User: What surface does this 70-residue minibinder cover on its target, an Hpt domain-containing protein from Butyrivibrio?

Target sequence: MNEEFKNDLINWGVNWEEVKERLVGNEDLVEKFMLKFLKDPSMEQLQSGLESSNAEEAFQGAHALKGVASNLAMEGNGFLADVKEITEILRPGTMDGAMEVYDRIRPKYDELISILKKYAE

Starting binder: NEEEREEARDRLVLAVAKEALYEQAENGEELEEVEDTYRFYRKYLKDKGRIKLVGILDFVYRYLVRVFYN

Model: It covers a mostly helical surface where the target's hydrophobic L23, V24, L29, F33, F37, V68 and L72 lie alongside its charged R22, K32, K36, K39 and D40. The binder meets it with helices 1 and 3. Every structure and binding outcome here comes from a prediction, not a measurement. Each trial mutates the best design so far, called the template.

User: What does V60L do in the binder's helix 3?

Model: It is predicted to diminish binding. V60 rests against target F33, and leucine keeps that contact while also reaching target L23. The added contact doesn't explain the loss, though the larger side chain may fit less comfortably.

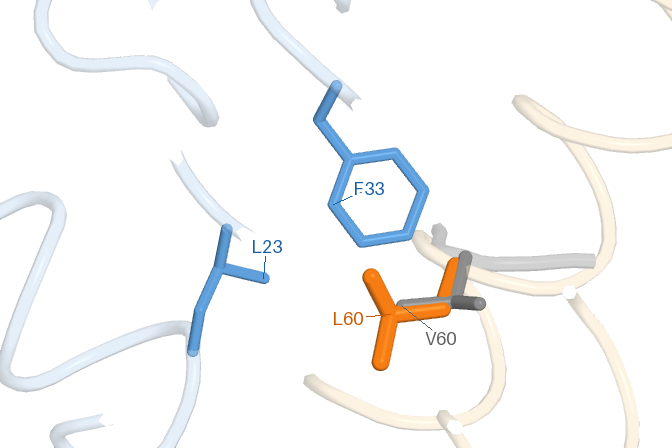
V60L is shown with the old side chain in gray, the new one in orange, and target L23 and F33 in blue. Here and below, any dashes link polar atoms that lie close in one sampled model; the description keeps to bonds found in a majority of the models.

User: And V67A, further along that helix?

Model: Computed binding goes down sharply. V67 nestles against target K36, K39 and D40, whereas with alanine the binder cannot be placed reliably. Valine's methyl groups probably cover the carbon portions of those charged residues, beyond alanine's reach.

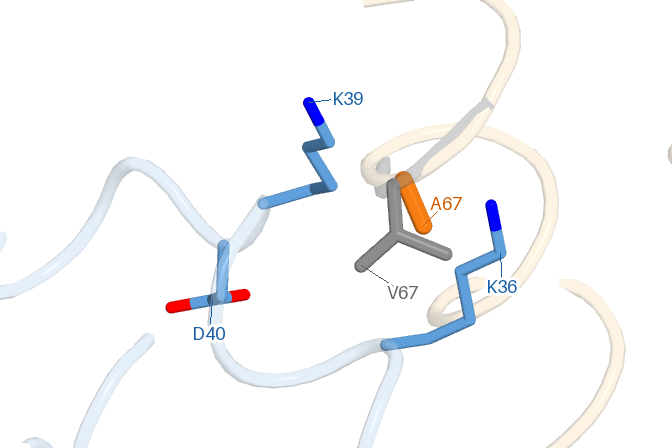
V67A is overlaid on the template's pose, beside target K36, K39 and D40.

User: How does Y63F fare, also in helix 3?

Model: It ranks worse. Y63 hydrogen-bonds to the backbone of target F33 and F37 and lies against target F33, K36, V68 and L72. Phenylalanine touches F33, K36, F37 and V68, but loses L72 and has no hydroxyl for the hydrogen bonds, a likely cost in this template.

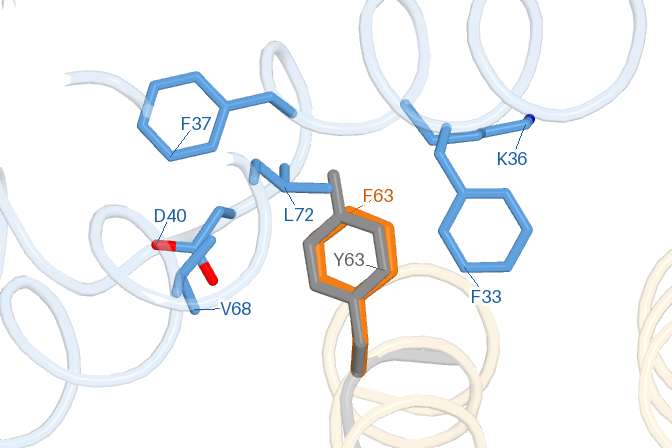
Y63F appears among target F33, K36, F37, D40, V68 and L72.

User: What about Y22L in helix 1?

Model: It is expected to reduce affinity greatly. The binder's Y22 leans on target K32 and F33, and the leucine variant has no dependable binding position. A broad, flat ring may suit the lysine chain and neighboring phenyl ring better than a branched side chain does.

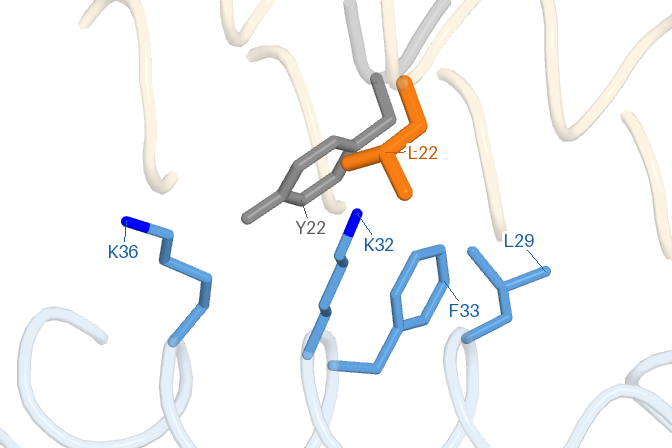
Y22L is shown with target L29, K32, F33 and K36.

User: What happens with V67L?

Model: It ranks far worse. Valine's fit against target K36, K39 and D40 gives way to an uncertain complex. Leucine is also hydrophobic but branches farther from the backbone, so shape seems to matter here.

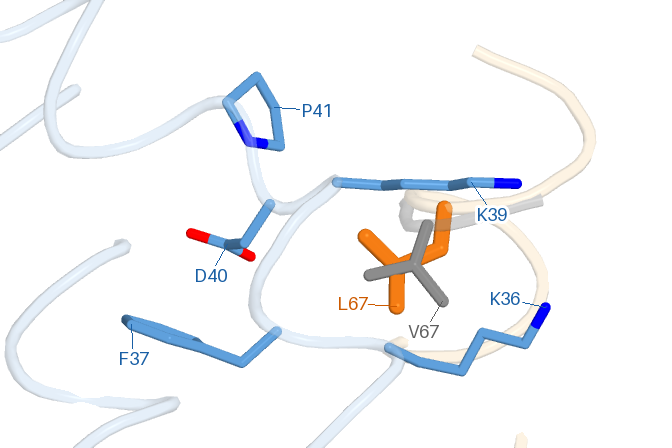
V67L is drawn beside target K36, F37, K39, D40 and P41.

User: And V67W?

Model: Computed binding goes down. The binder adopts a different pose, in which tryptophan has no consistent partner to replace target K36, K39 and D40. The bulky ring probably cannot fit where valine sits.

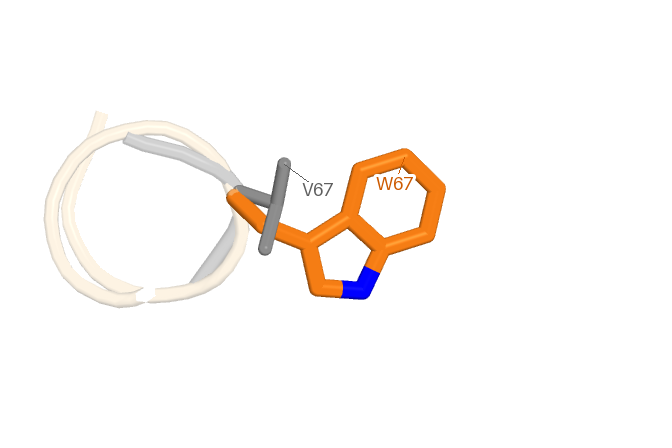
V67W is shown with the template overlaid on the new pose and no target residue near enough to draw.

User: What does Y63M do?

Model: It is predicted to diminish binding severely, and no reliable pose emerges. Flexible methionine offers neither the hydroxyl that bonds to the backbone of target F33 and F37 nor the ring that sits among target F33, K36, V68 and L72. Losing both may be too much.

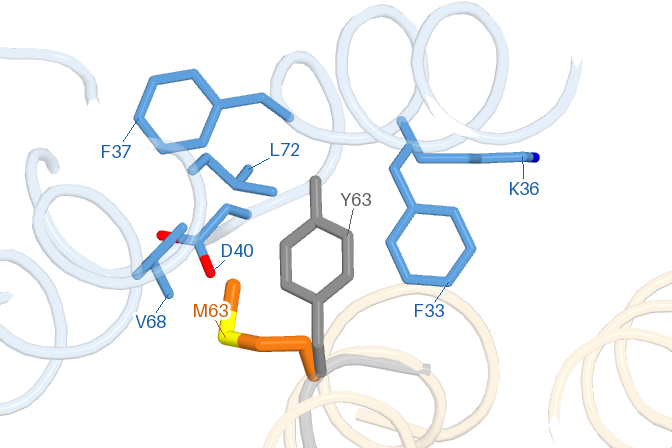
Y63M is overlaid on the template's pose, among target F33, K36, F37, D40, V68 and L72.

User: How does Y22E compare with the template?

Model: It ranks far worse. Tyrosine's contacts with target K32 and F33 give way to an unresolved arrangement. Glutamate could in principle pair with the lysine, but it is presumably a poor cover for the nonpolar F33.

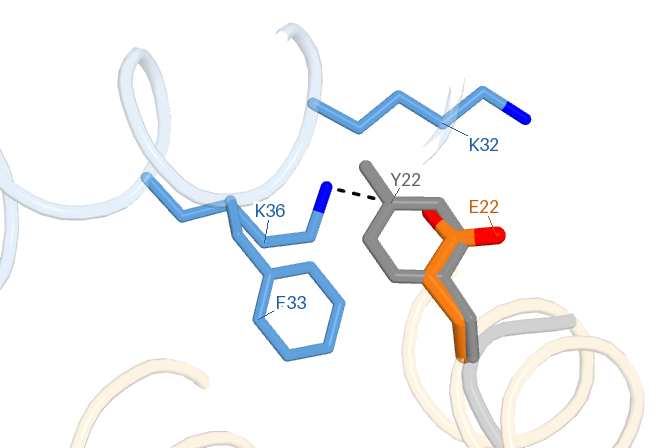
Y22E appears with target K32, F33 and K36.

User: And Y22G?

Model: Computed binding goes down steeply, and the binder's placement becomes uncertain. Glycine leaves no side chain to meet target K32 and F33, and its flexibility may also loosen helix 1.

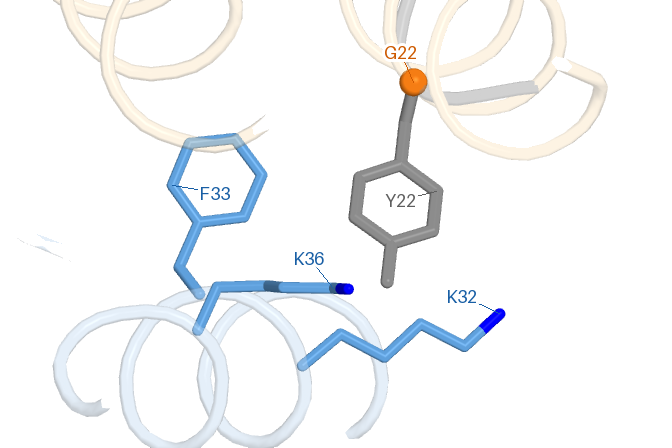
Y22G is overlaid on the template's pose, near target K32, F33 and K36.

User: What comes of L64I in helix 3?

Model: It is expected to reduce affinity. L64 touches target F33, while isoleucine makes no lasting contact with the target. The two are the same size, so moving the branch toward the backbone probably withdraws it from that ring.

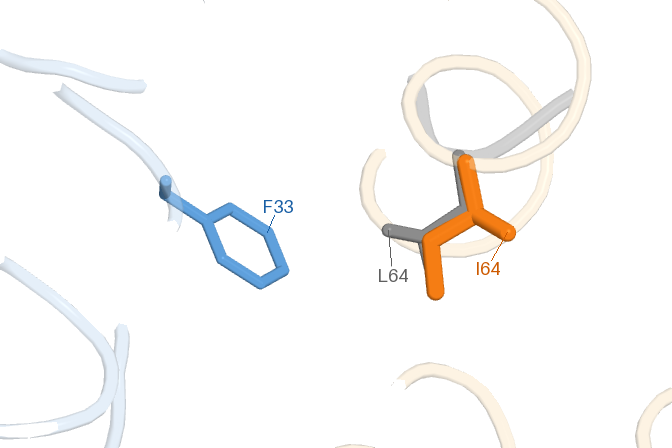
L64I is shown beside target F33.

User: What about Y22P?

Model: It ranks far worse, with no trustworthy pose. Proline removes the ring that meets target K32 and F33, and it tends to disrupt helices. Since leucine, glutamate and glycine also fare badly, the missing tyrosine is the simplest shared explanation.

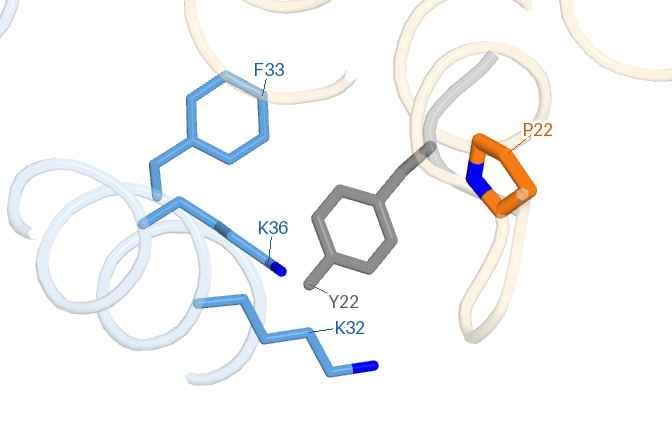
Y22P is overlaid on the template's pose, beside target K32, F33 and K36.

User: How does R66V in helix 3 turn out?

Model: It is predicted to diminish binding. R66 forms a salt bridge with target D40 and touches target P41, whereas valine meets target K36 in a shifted pose. Binder F59 gains target F33, and binder V67 gains target K32 and F33. Meanwhile binder K18, Y22 and V60 lose target L23, K32 and F33, respectively. The charge pair may help hold the helices in register.

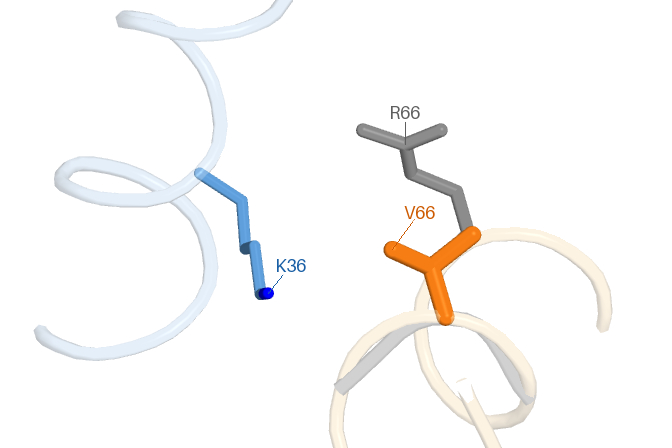
R66V is shown near target K36, with the template overlaid on the new pose.

User: What does A15G do in helix 1?

Model: It is predicted to boost binding, and it joins the template. A15 only grazes target V24, and glycine has no persistent contact, so the contacts don't explain the gain. Glycine usually destabilizes helices, but removing the methyl group might let this one settle better against the target.

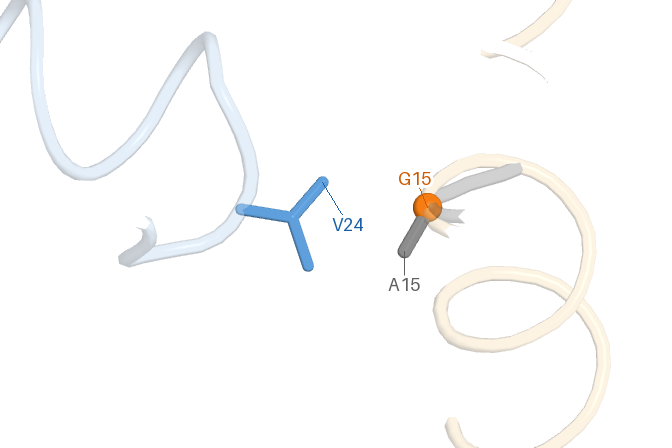
A15G appears beside target V24.

User: What does Y63F do with G15 in place?

Model: It ranks far worse than this template. The ring still meets target F33, K36 and V68, but the backbone hydrogen bonds and the L72 contact disappear. Unlike in the earlier Y63F trial, it also misses target F37, which may contribute to the larger penalty.

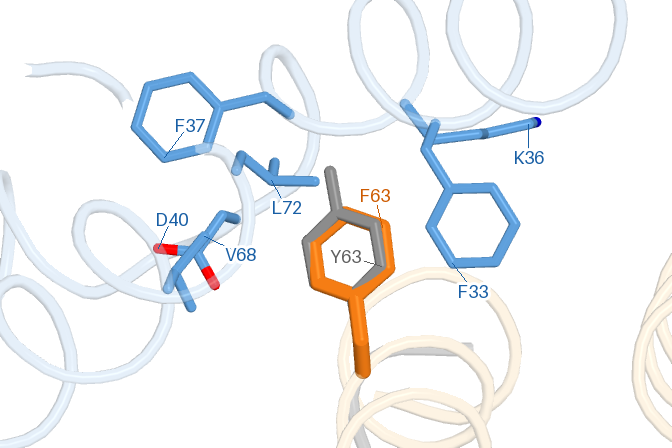
Y63F is drawn with target F33, K36, F37, D40, V68 and L72.

User: And N70Q, at the binder's C-terminus?

Model: Computed binding is about the same, so the template keeps N70. Neither amide holds a contact with the target from this loop position, which probably makes the extra length immaterial.

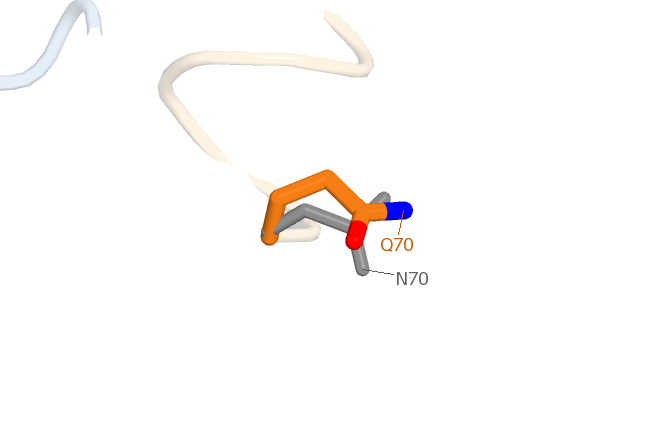
N70Q is shown with no target residue near enough to draw.

User: What happens with K18I in helix 1?

Model: It is expected to enhance affinity greatly, and the template now carries A15G/K18I. Before the mutation, K18 lies along target L23 and L29 and hydrogen-bonds to the backbone of L23. Isoleucine gives up that bond, keeps both leucines and reaches target F33. A branched hydrocarbon probably suits this oily patch better than lysine, whose charge is costly to shield from water.

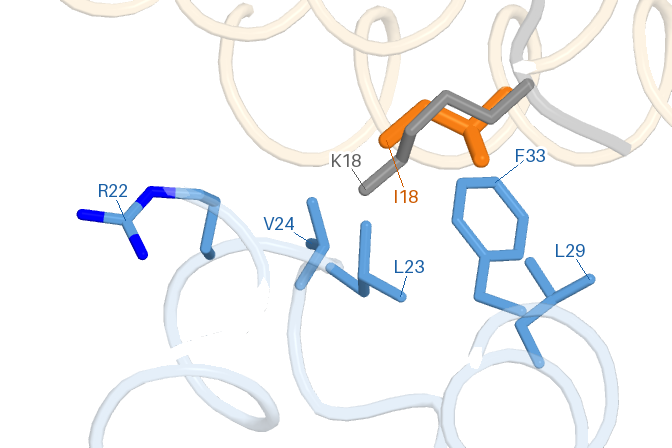
K18I appears among target R22, L23, V24, L29 and F33.

User: How does Y63A fare on this template?

Model: Computed binding goes down sharply, leaving no credible pose. Alanine cannot make tyrosine's hydrogen bonds and would presumably leave a hollow among target F33, K36, V68 and L72.

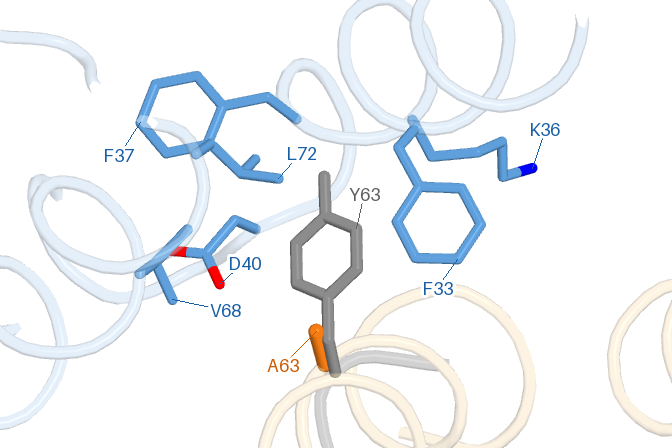
Y63A is overlaid on the template's pose, with target F33, K36, F37, D40, V68 and L72.

User: And Y63F, with both G15 and I18 present?

Model: It ranks about the same, and Y63 stays. Phenylalanine again loses the hydrogen bonds and target L72, while touching target F33, K36, F37 and V68. These are the contacts it makes in the starting design, so they don't explain the tolerance. Perhaps I18 secures the interface enough to make the hydroxyl dispensable.

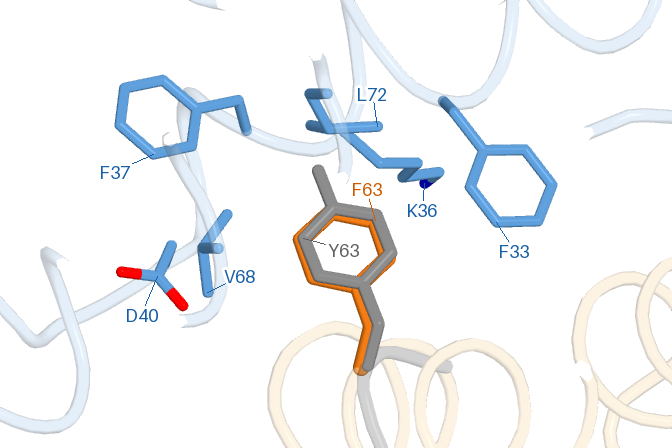
Y63F is shown beside target F33, K36, F37, D40, V68 and L72.

User: What does F59L do in helix 3?

Model: It is predicted to diminish binding. F59 spans target N71 and L72, while leucine retains only N71. The ring's longer reach is probably needed to cover the hydrophobic L72.

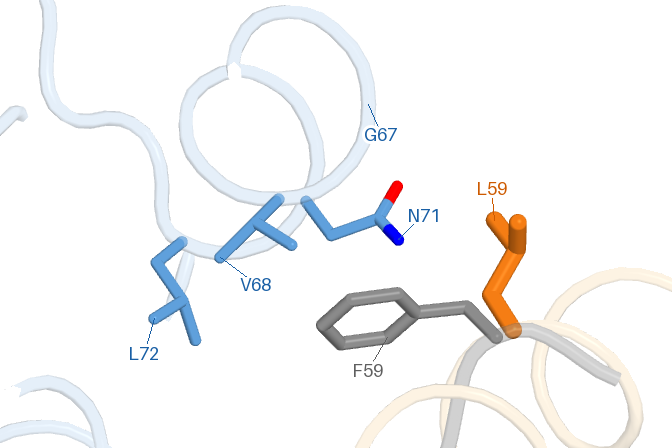
F59L appears with target G67, V68, N71 and L72.

User: Which design ranks best overall?

Model: The A15G/K18I design does, with far better computed binding than the start and a confidently predicted interface.

Final binder: NEEEREEARDRLVLGVAIEALYEQAENGEELEEVEDTYRFYRKYLKDKGRIKLVGILDFVYRYLVRVFYN

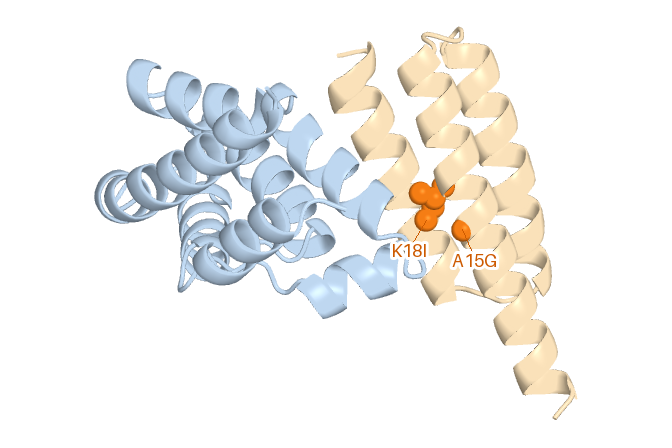
The whole complex shows the target in pale blue and the binder in pale orange, with A15G/K18I as orange spheres.

User: What does this target want from a binder?

Model: The predictions favor close hydrophobic cover around target F33, supplied by binder I18, Y22, V60, Y63 and L64. On helix 1, they prefer isoleucine to lysine at 18, glycine to alanine at 15, and tyrosine to every replacement tried at 22. In the final model, binder R11 and E19 also hydrogen-bond to the target's E21 backbone and N26, respectively, though no trial tests them.

On helix 3, they favor aromatic rings at 59 and 63, with tyrosine the safer choice at 63 because phenylalanine matches it only once I18 is present. They also favor compact valines at 60 and 67, leucine at 64, and arginine at 66 to pair with target D40. They argue against removing those rings, breaking that salt bridge, or changing the size or branching at binder positions 60, 64 and 67, where even conservative swaps lower predicted binding.